Client: What is the target?

Consultant: A RidA family protein from the Terrabacteria group, possibly just one domain of it. The site is a largely helical surface, rich in charged side chains, with adjoining loops.

Client: The target sequence is: MPLEDKATRLRIMREIAKYDMDTSLMNCSVINGVVYIDGRVSPMRSAGAPTDLRRVFENLEDTFRGMRDIQDVVIAVAYDTS

The starting binder is an antibody Fv, with its heavy chain (HC) and light chain (LC) each numbered sequentially: VH: EVQLQQSGAELVKPGASVKLSCTASGFTFTNYFIHWVKQRPEQGLEWIGRIDLYLGITKYDPKFQGKATITADTSSNSAYLQLSSLTSEDTAVYYCSREYSGDPDDYWGQGTLVTVSA VL: DIQMTQSPSSLSASLGGKVTITCKASQDVGELLAWYQHKPGKGPRLLIHYGSILHPGIPSRFSGSGSGRDYSFSISNLEPEDIATYYCLQEGYSPTFGGGTKLEIK

How should I read your answers?

Consultant: All the structures and binding outcomes are computed, and none is measured. Each mutant is built on the best design so far, the incumbent, and compared with it.

Client: Is binding worse or better with HC Y54F in CDR-H2 plus HC G102D in CDR-H3?

Consultant: Neither; predicted binding is unchanged, so the starting design stays. F54 rests against target N59 as the tyrosine does. D102 trades glycine's backbone hydrogen bonds to target R11 and E15 for packing and a salt bridge with R11, possibly an even exchange.

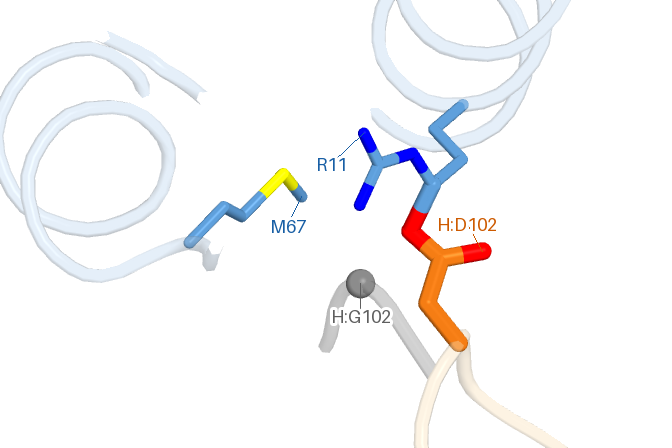
HC G102D near target R11 and M67, with the old binder laid onto the new pose; old side chains are gray, new ones orange and target residues blue. Only one of the repeated predictions is pictured each time, with dashes for its possible hydrogen bonds; the text counts only contacts that most of the models share.

Client: What does HC Y32S, in CDR-H1, do to affinity?

Consultant: It raises predicted affinity, and this mutant becomes the incumbent. Neither tyrosine nor serine keeps a steady contact with the target, so contacts don't explain the gain. A smaller residue might let the loop settle differently.

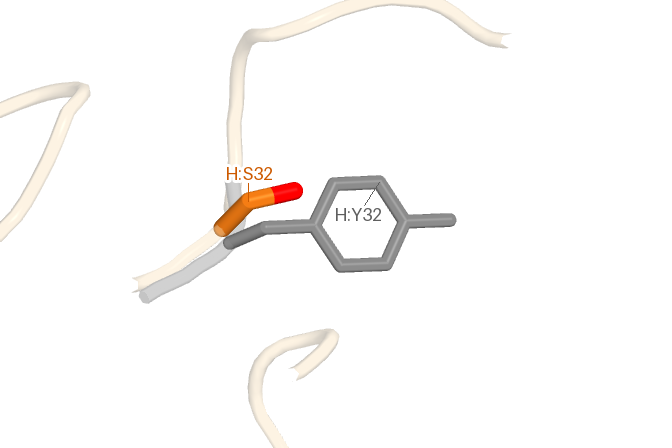
HC Y32S, with no target residue close enough to be drawn.

Client: If we swap in HC Y54L, does the binder hold on any differently?

Consultant: Not really; the modelled hold is as before, and the incumbent stays. Leucine takes over the contact with target N59, suggesting that a ring is unnecessary there. HC G102 loses its backbone hydrogen bond to target R11 at no evident net cost.

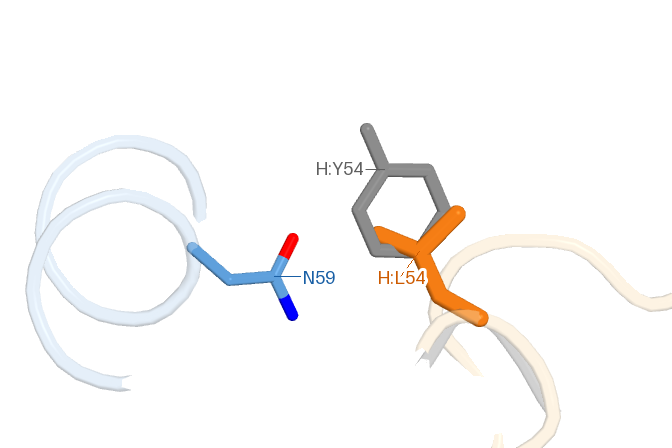
HC Y54L beside target N59.

Client: Is binding worse or better with LC G30D, in CDR-L1?

Consultant: Worse, by prediction, so it is dropped. Glycine only grazes target L10, whereas aspartate forms a salt bridge with target R9. Meanwhile HC G102 loses its backbone hydrogen bond to target E15. An exposed ion pair may not repay that loss, or the loop may need glycine's flexibility.

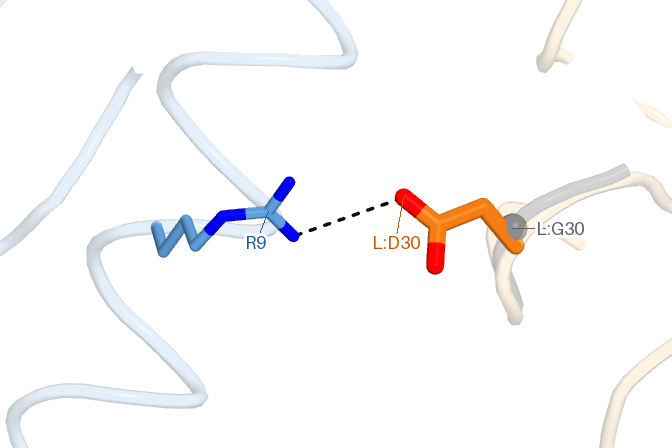
LC G30D beside target R9.

Client: What does HC D103E, in CDR-H3, do to affinity?

Consultant: Nothing meaningful; predicted affinity holds steady, and D103 stays. Aspartate forms a salt bridge with target R11, while the longer glutamate finds no lasting partner. That bridge therefore seems to contribute little.

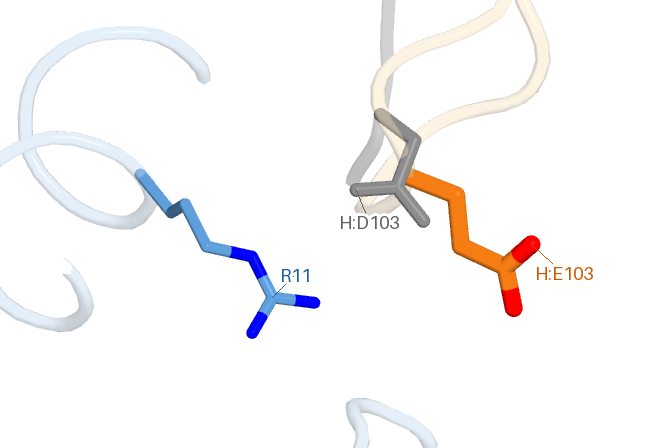
HC D103E near target R11.

Client: With LC Y50R, in CDR-L2, does the binder hold on any differently?

Consultant: Yes, its predicted hold is far weaker, so Y50 stays. The tyrosine lies against target L10, R11 and R14, where a ring suits both leucine and the arginines' long stems. Arginine gives up that packing and brings positive charge close to R11, probably repelling it. HC I57 gains contact with target P50, but the salt bridges from HC K59 to target D20 and LC E31 to target K6 go, as does HC G102's bond to R11.

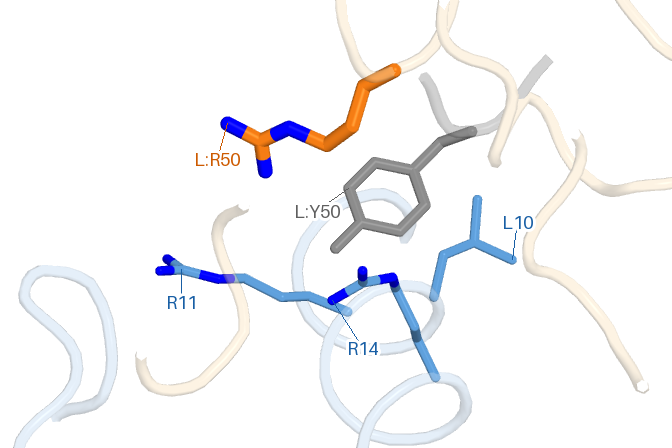
LC Y50R with target L10, R11 and R14.

Client: Is binding worse or better with HC Y54V together with LC L32I, in CDR-L1?

Consultant: Better, as predicted, and both mutations join the incumbent. V54 still meets target N59. I32 keeps leucine's contacts with target M13 and R14 but not L10, and HC G102's bond to target R11 disappears. These contacts don't explain the gain. The beta-branched side chains may fit more neatly, but neither mutation can be credited alone.

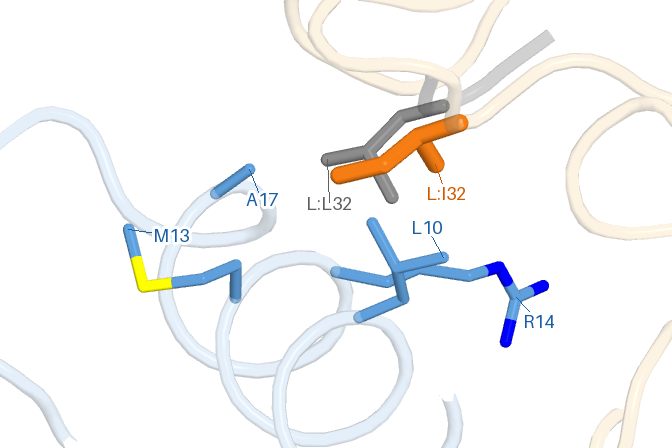
LC L32I with target L10, M13, R14 and A17.

Client: What does HC S101K, in CDR-H3, do to affinity?

Consultant: It raises computed affinity and is carried forward. Serine only brushes target T63 and M67. Lysine lies along T63 and hydrogen-bonds to target Y19 and N59, while HC N31 gains hydrogen bonds to N59 and T63. Lysine's reach plausibly ties this polar patch together, outweighing the packing lost between HC D52 and Y19 and between HC K59 and target D20.

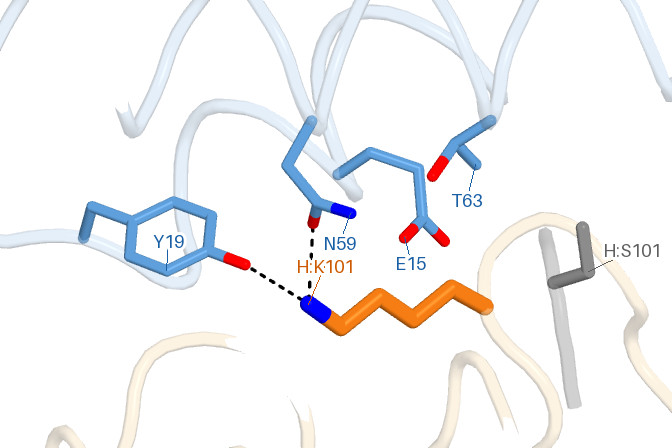
HC S101K with target E15, Y19, N59 and T63.

Client: If we swap in LC G92Y, in CDR-L3, does the binder hold on any differently?

Consultant: Not really; the predicted hold is the same, so glycine stays. Either residue only skims target A17, so the ring adds little contact. Elsewhere, HC G102 regains its bond to target R11, and LC E31 loses contact with target L10.

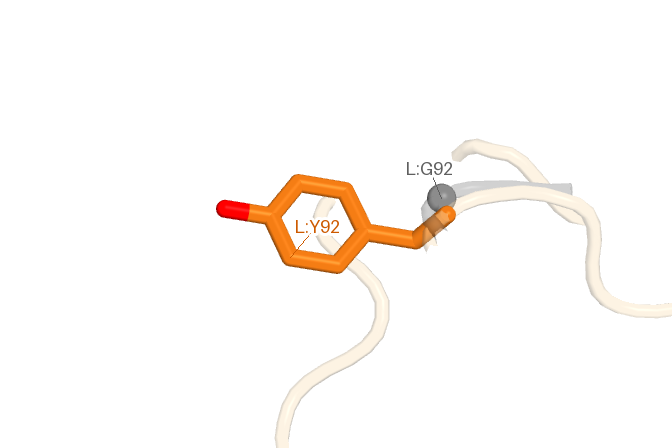
LC G92Y, with no target residue near enough to be drawn.

Client: Is binding worse or better with HC F33I, in CDR-H1?

Consultant: Worse in the prediction, so F33 stays. Phenylalanine spans target K18 and Y19, but isoleucine reaches only K18. HC N31's hydrogen bonds also go, along with HC I57's contact with target P50. A flat ring seems better suited to covering both the lysine and the tyrosine.

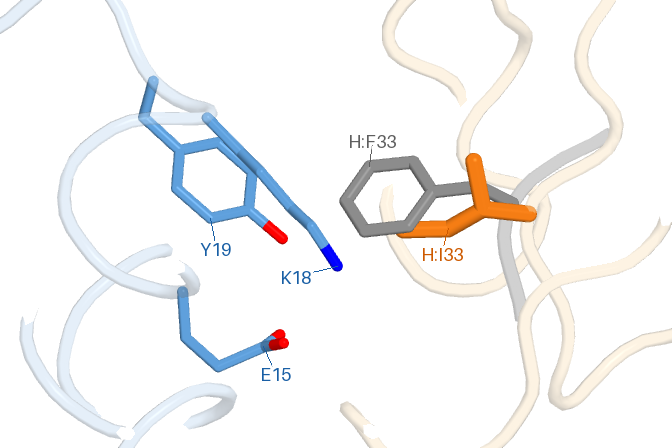
HC F33I with target E15, K18 and Y19.

Client: What does HC L55E, in CDR-H2, do to affinity?

Consultant: It lowers predicted affinity, so L55 stays. Leucine nestles among target Y19, R55, V56 and N59, and its backbone hydrogen-bonds to R55. Glutamate replaces all that with a salt bridge to R55. HC G102's bond to target R11 returns, but HC N31's hydrogen bonds and HC D52's bond to Y19 vanish. This niche apparently prefers a hydrophobic occupant.

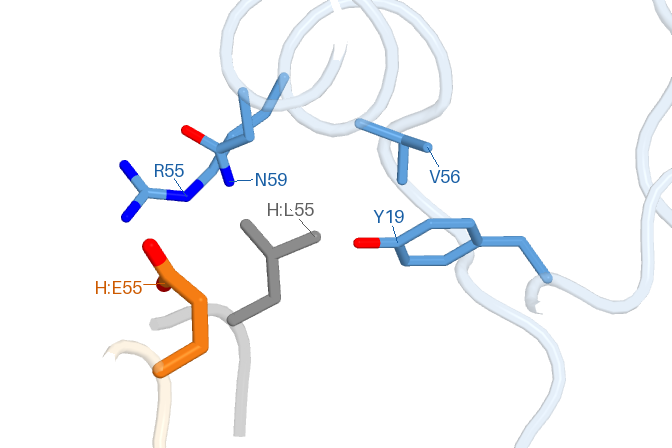
HC L55E with target Y19, R55, V56 and N59.

Client: With HC R50P, in CDR-H2, plus LC G30R, does the binder hold on any differently?

Consultant: Yes, it is predicted to lose hold, and both are dropped. HC R50 lies against target K18 and hydrogen-bonds to its backbone; proline cannot donate that bond and hardly reaches K18. LC R30 only grazes target L10 and M13. HC H35, D52 and K59 pick up contacts, but HC N31's bonds and HC L55's contact with target Y19 go. Proline is a plausible cause, though the two mutations aren't separated.

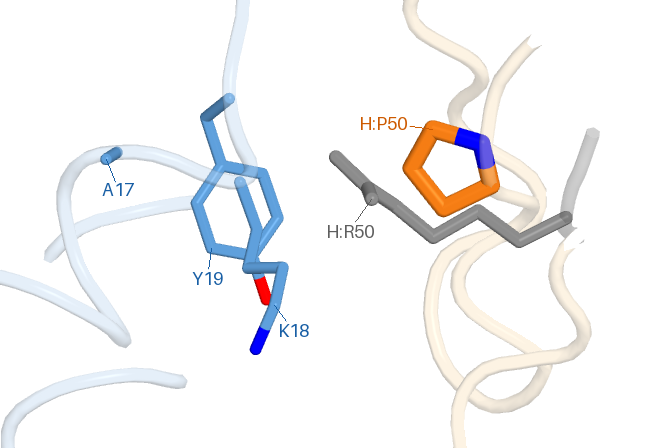
HC R50P with target A17, K18 and Y19.

Client: Is binding worse or better with HC F33Y plus HC E99Q, in CDR-H3?

Consultant: Neither; computed binding is level, and the incumbent stays. Y33 keeps the contact with target K18 and hydrogen-bonds to target E15 and Y19. Q99 exchanges salt bridges with target R14 and K18 for a hydrogen bond to K18, and removes a negative charge near E15. HC G102 and D103 gain backbone bonds, while HC N31 loses its hydrogen bonds. The gains and losses may cancel.

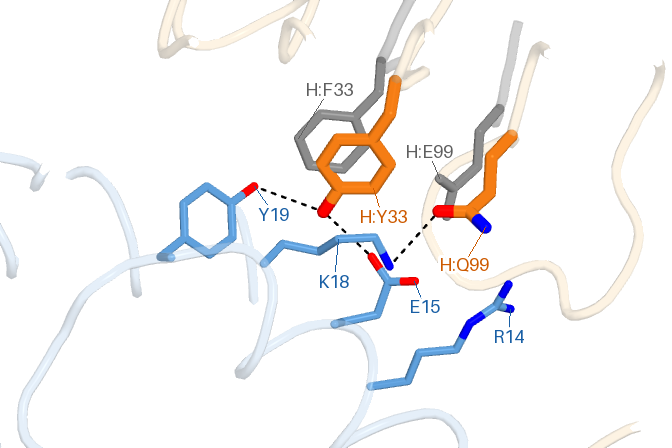
HC F33Y and E99Q with target R14, E15, K18 and Y19.

Client: What does HC R50K do to affinity?

Consultant: It lowers modelled affinity, so arginine stays. Lysine keeps the hydrogen bond to target K18's backbone but not the packing against that residue, which HC E99 picks up. LC E31's salt bridge to target K6 also goes. Charge and a hydrogen bond seem insufficient here; arginine's broad, flat tip may matter too.

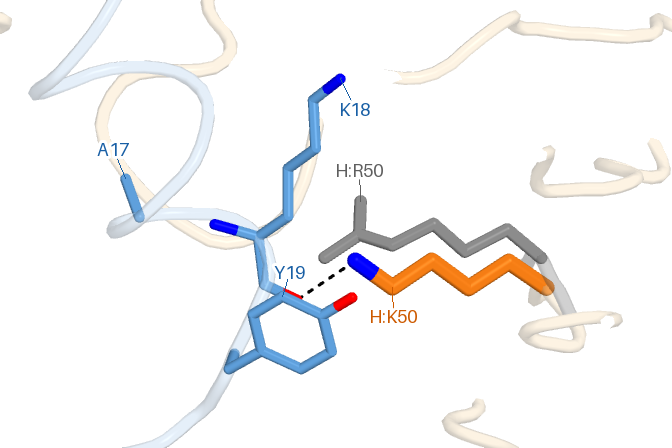
HC R50K with target A17, K18 and Y19.

Client: If we swap in HC L53F, in CDR-H2, with LC G92Y, does the binder hold on any differently?

Consultant: Yes, its predicted hold weakens, and the pair is dropped. HC position 53 has no steady target contact either way, and LC position 92 still only skims target A17. Since G92Y alone is neutral, suspicion falls on L53F or the combination. HC N31's bonds go, but they also go in the neutral F33Y/E99Q mutant, so contacts don't settle the cause.

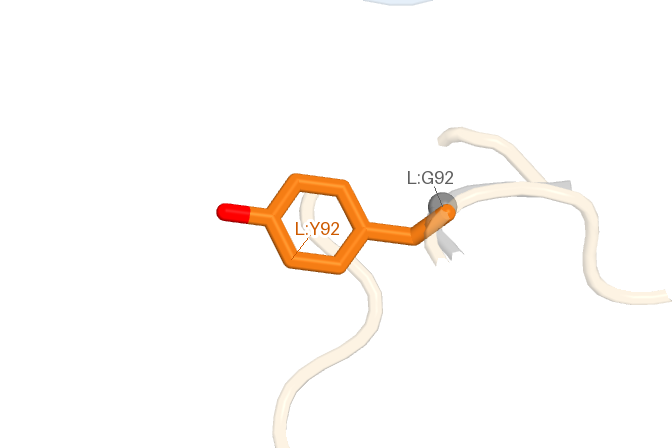
LC G92Y, with no target residue within drawing range.

Client: Which design is best overall?

Consultant: The one with HC Y32S, Y54V and S101K plus LC L32I. It is predicted to bind far better than the start, with a confidently modelled interface. Its sequence is: VH: EVQLQQSGAELVKPGASVKLSCTASGFTFTNSFIHWVKQRPEQGLEWIGRIDLVLGITKYDPKFQGKATITADTSSNSAYLQLSSLTSEDTAVYYCSREYKGDPDDYWGQGTLVTVSA VL: DIQMTQSPSSLSASLGGKVTITCKASQDVGEILAWYQHKPGKGPRLLIHYGSILHPGIPSRFSGSGSGRDYSFSISNLEPEDIATYYCLQEGYSPTFGGGTKLEIK

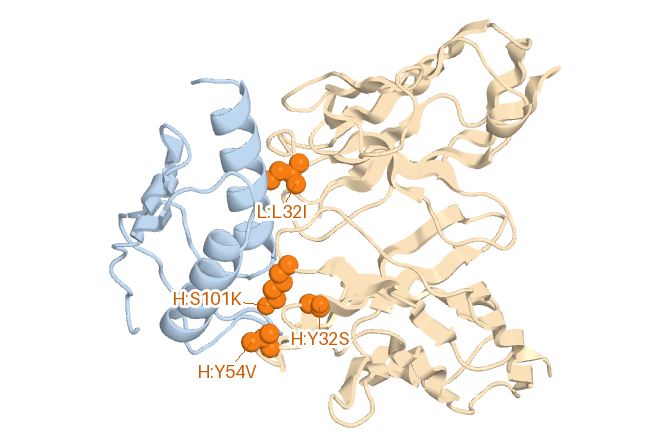
The whole final complex, with the target pale blue, the binder pale orange and side chains that differ from the start as orange spheres.

Client: So what does this target want from a binder?

Consultant: The predictions favor an aromatic ring at LC 50 against target L10, R11 and R14, and another at HC 33 by target K18 and Y19. They favor arginine at HC 50 against K18, hydrophobic leucine at HC 55 among target Y19, R55, V56 and N59, and a long hydrogen-bond donor, lysine, at HC 101 reaching Y19 and N59. Serine is favored at HC 32, and HC V54 with LC I32 as a pair. Acidic HC E99, LC E31 and LC E91 meet the target's basic residues, though their individual worth is unresolved.

The predictions argue against positive charge at LC 50, losing the ring at HC 33, and even a conservative lysine at HC 50. They also discourage chasing salt bridges with acids at HC 55 or LC 30.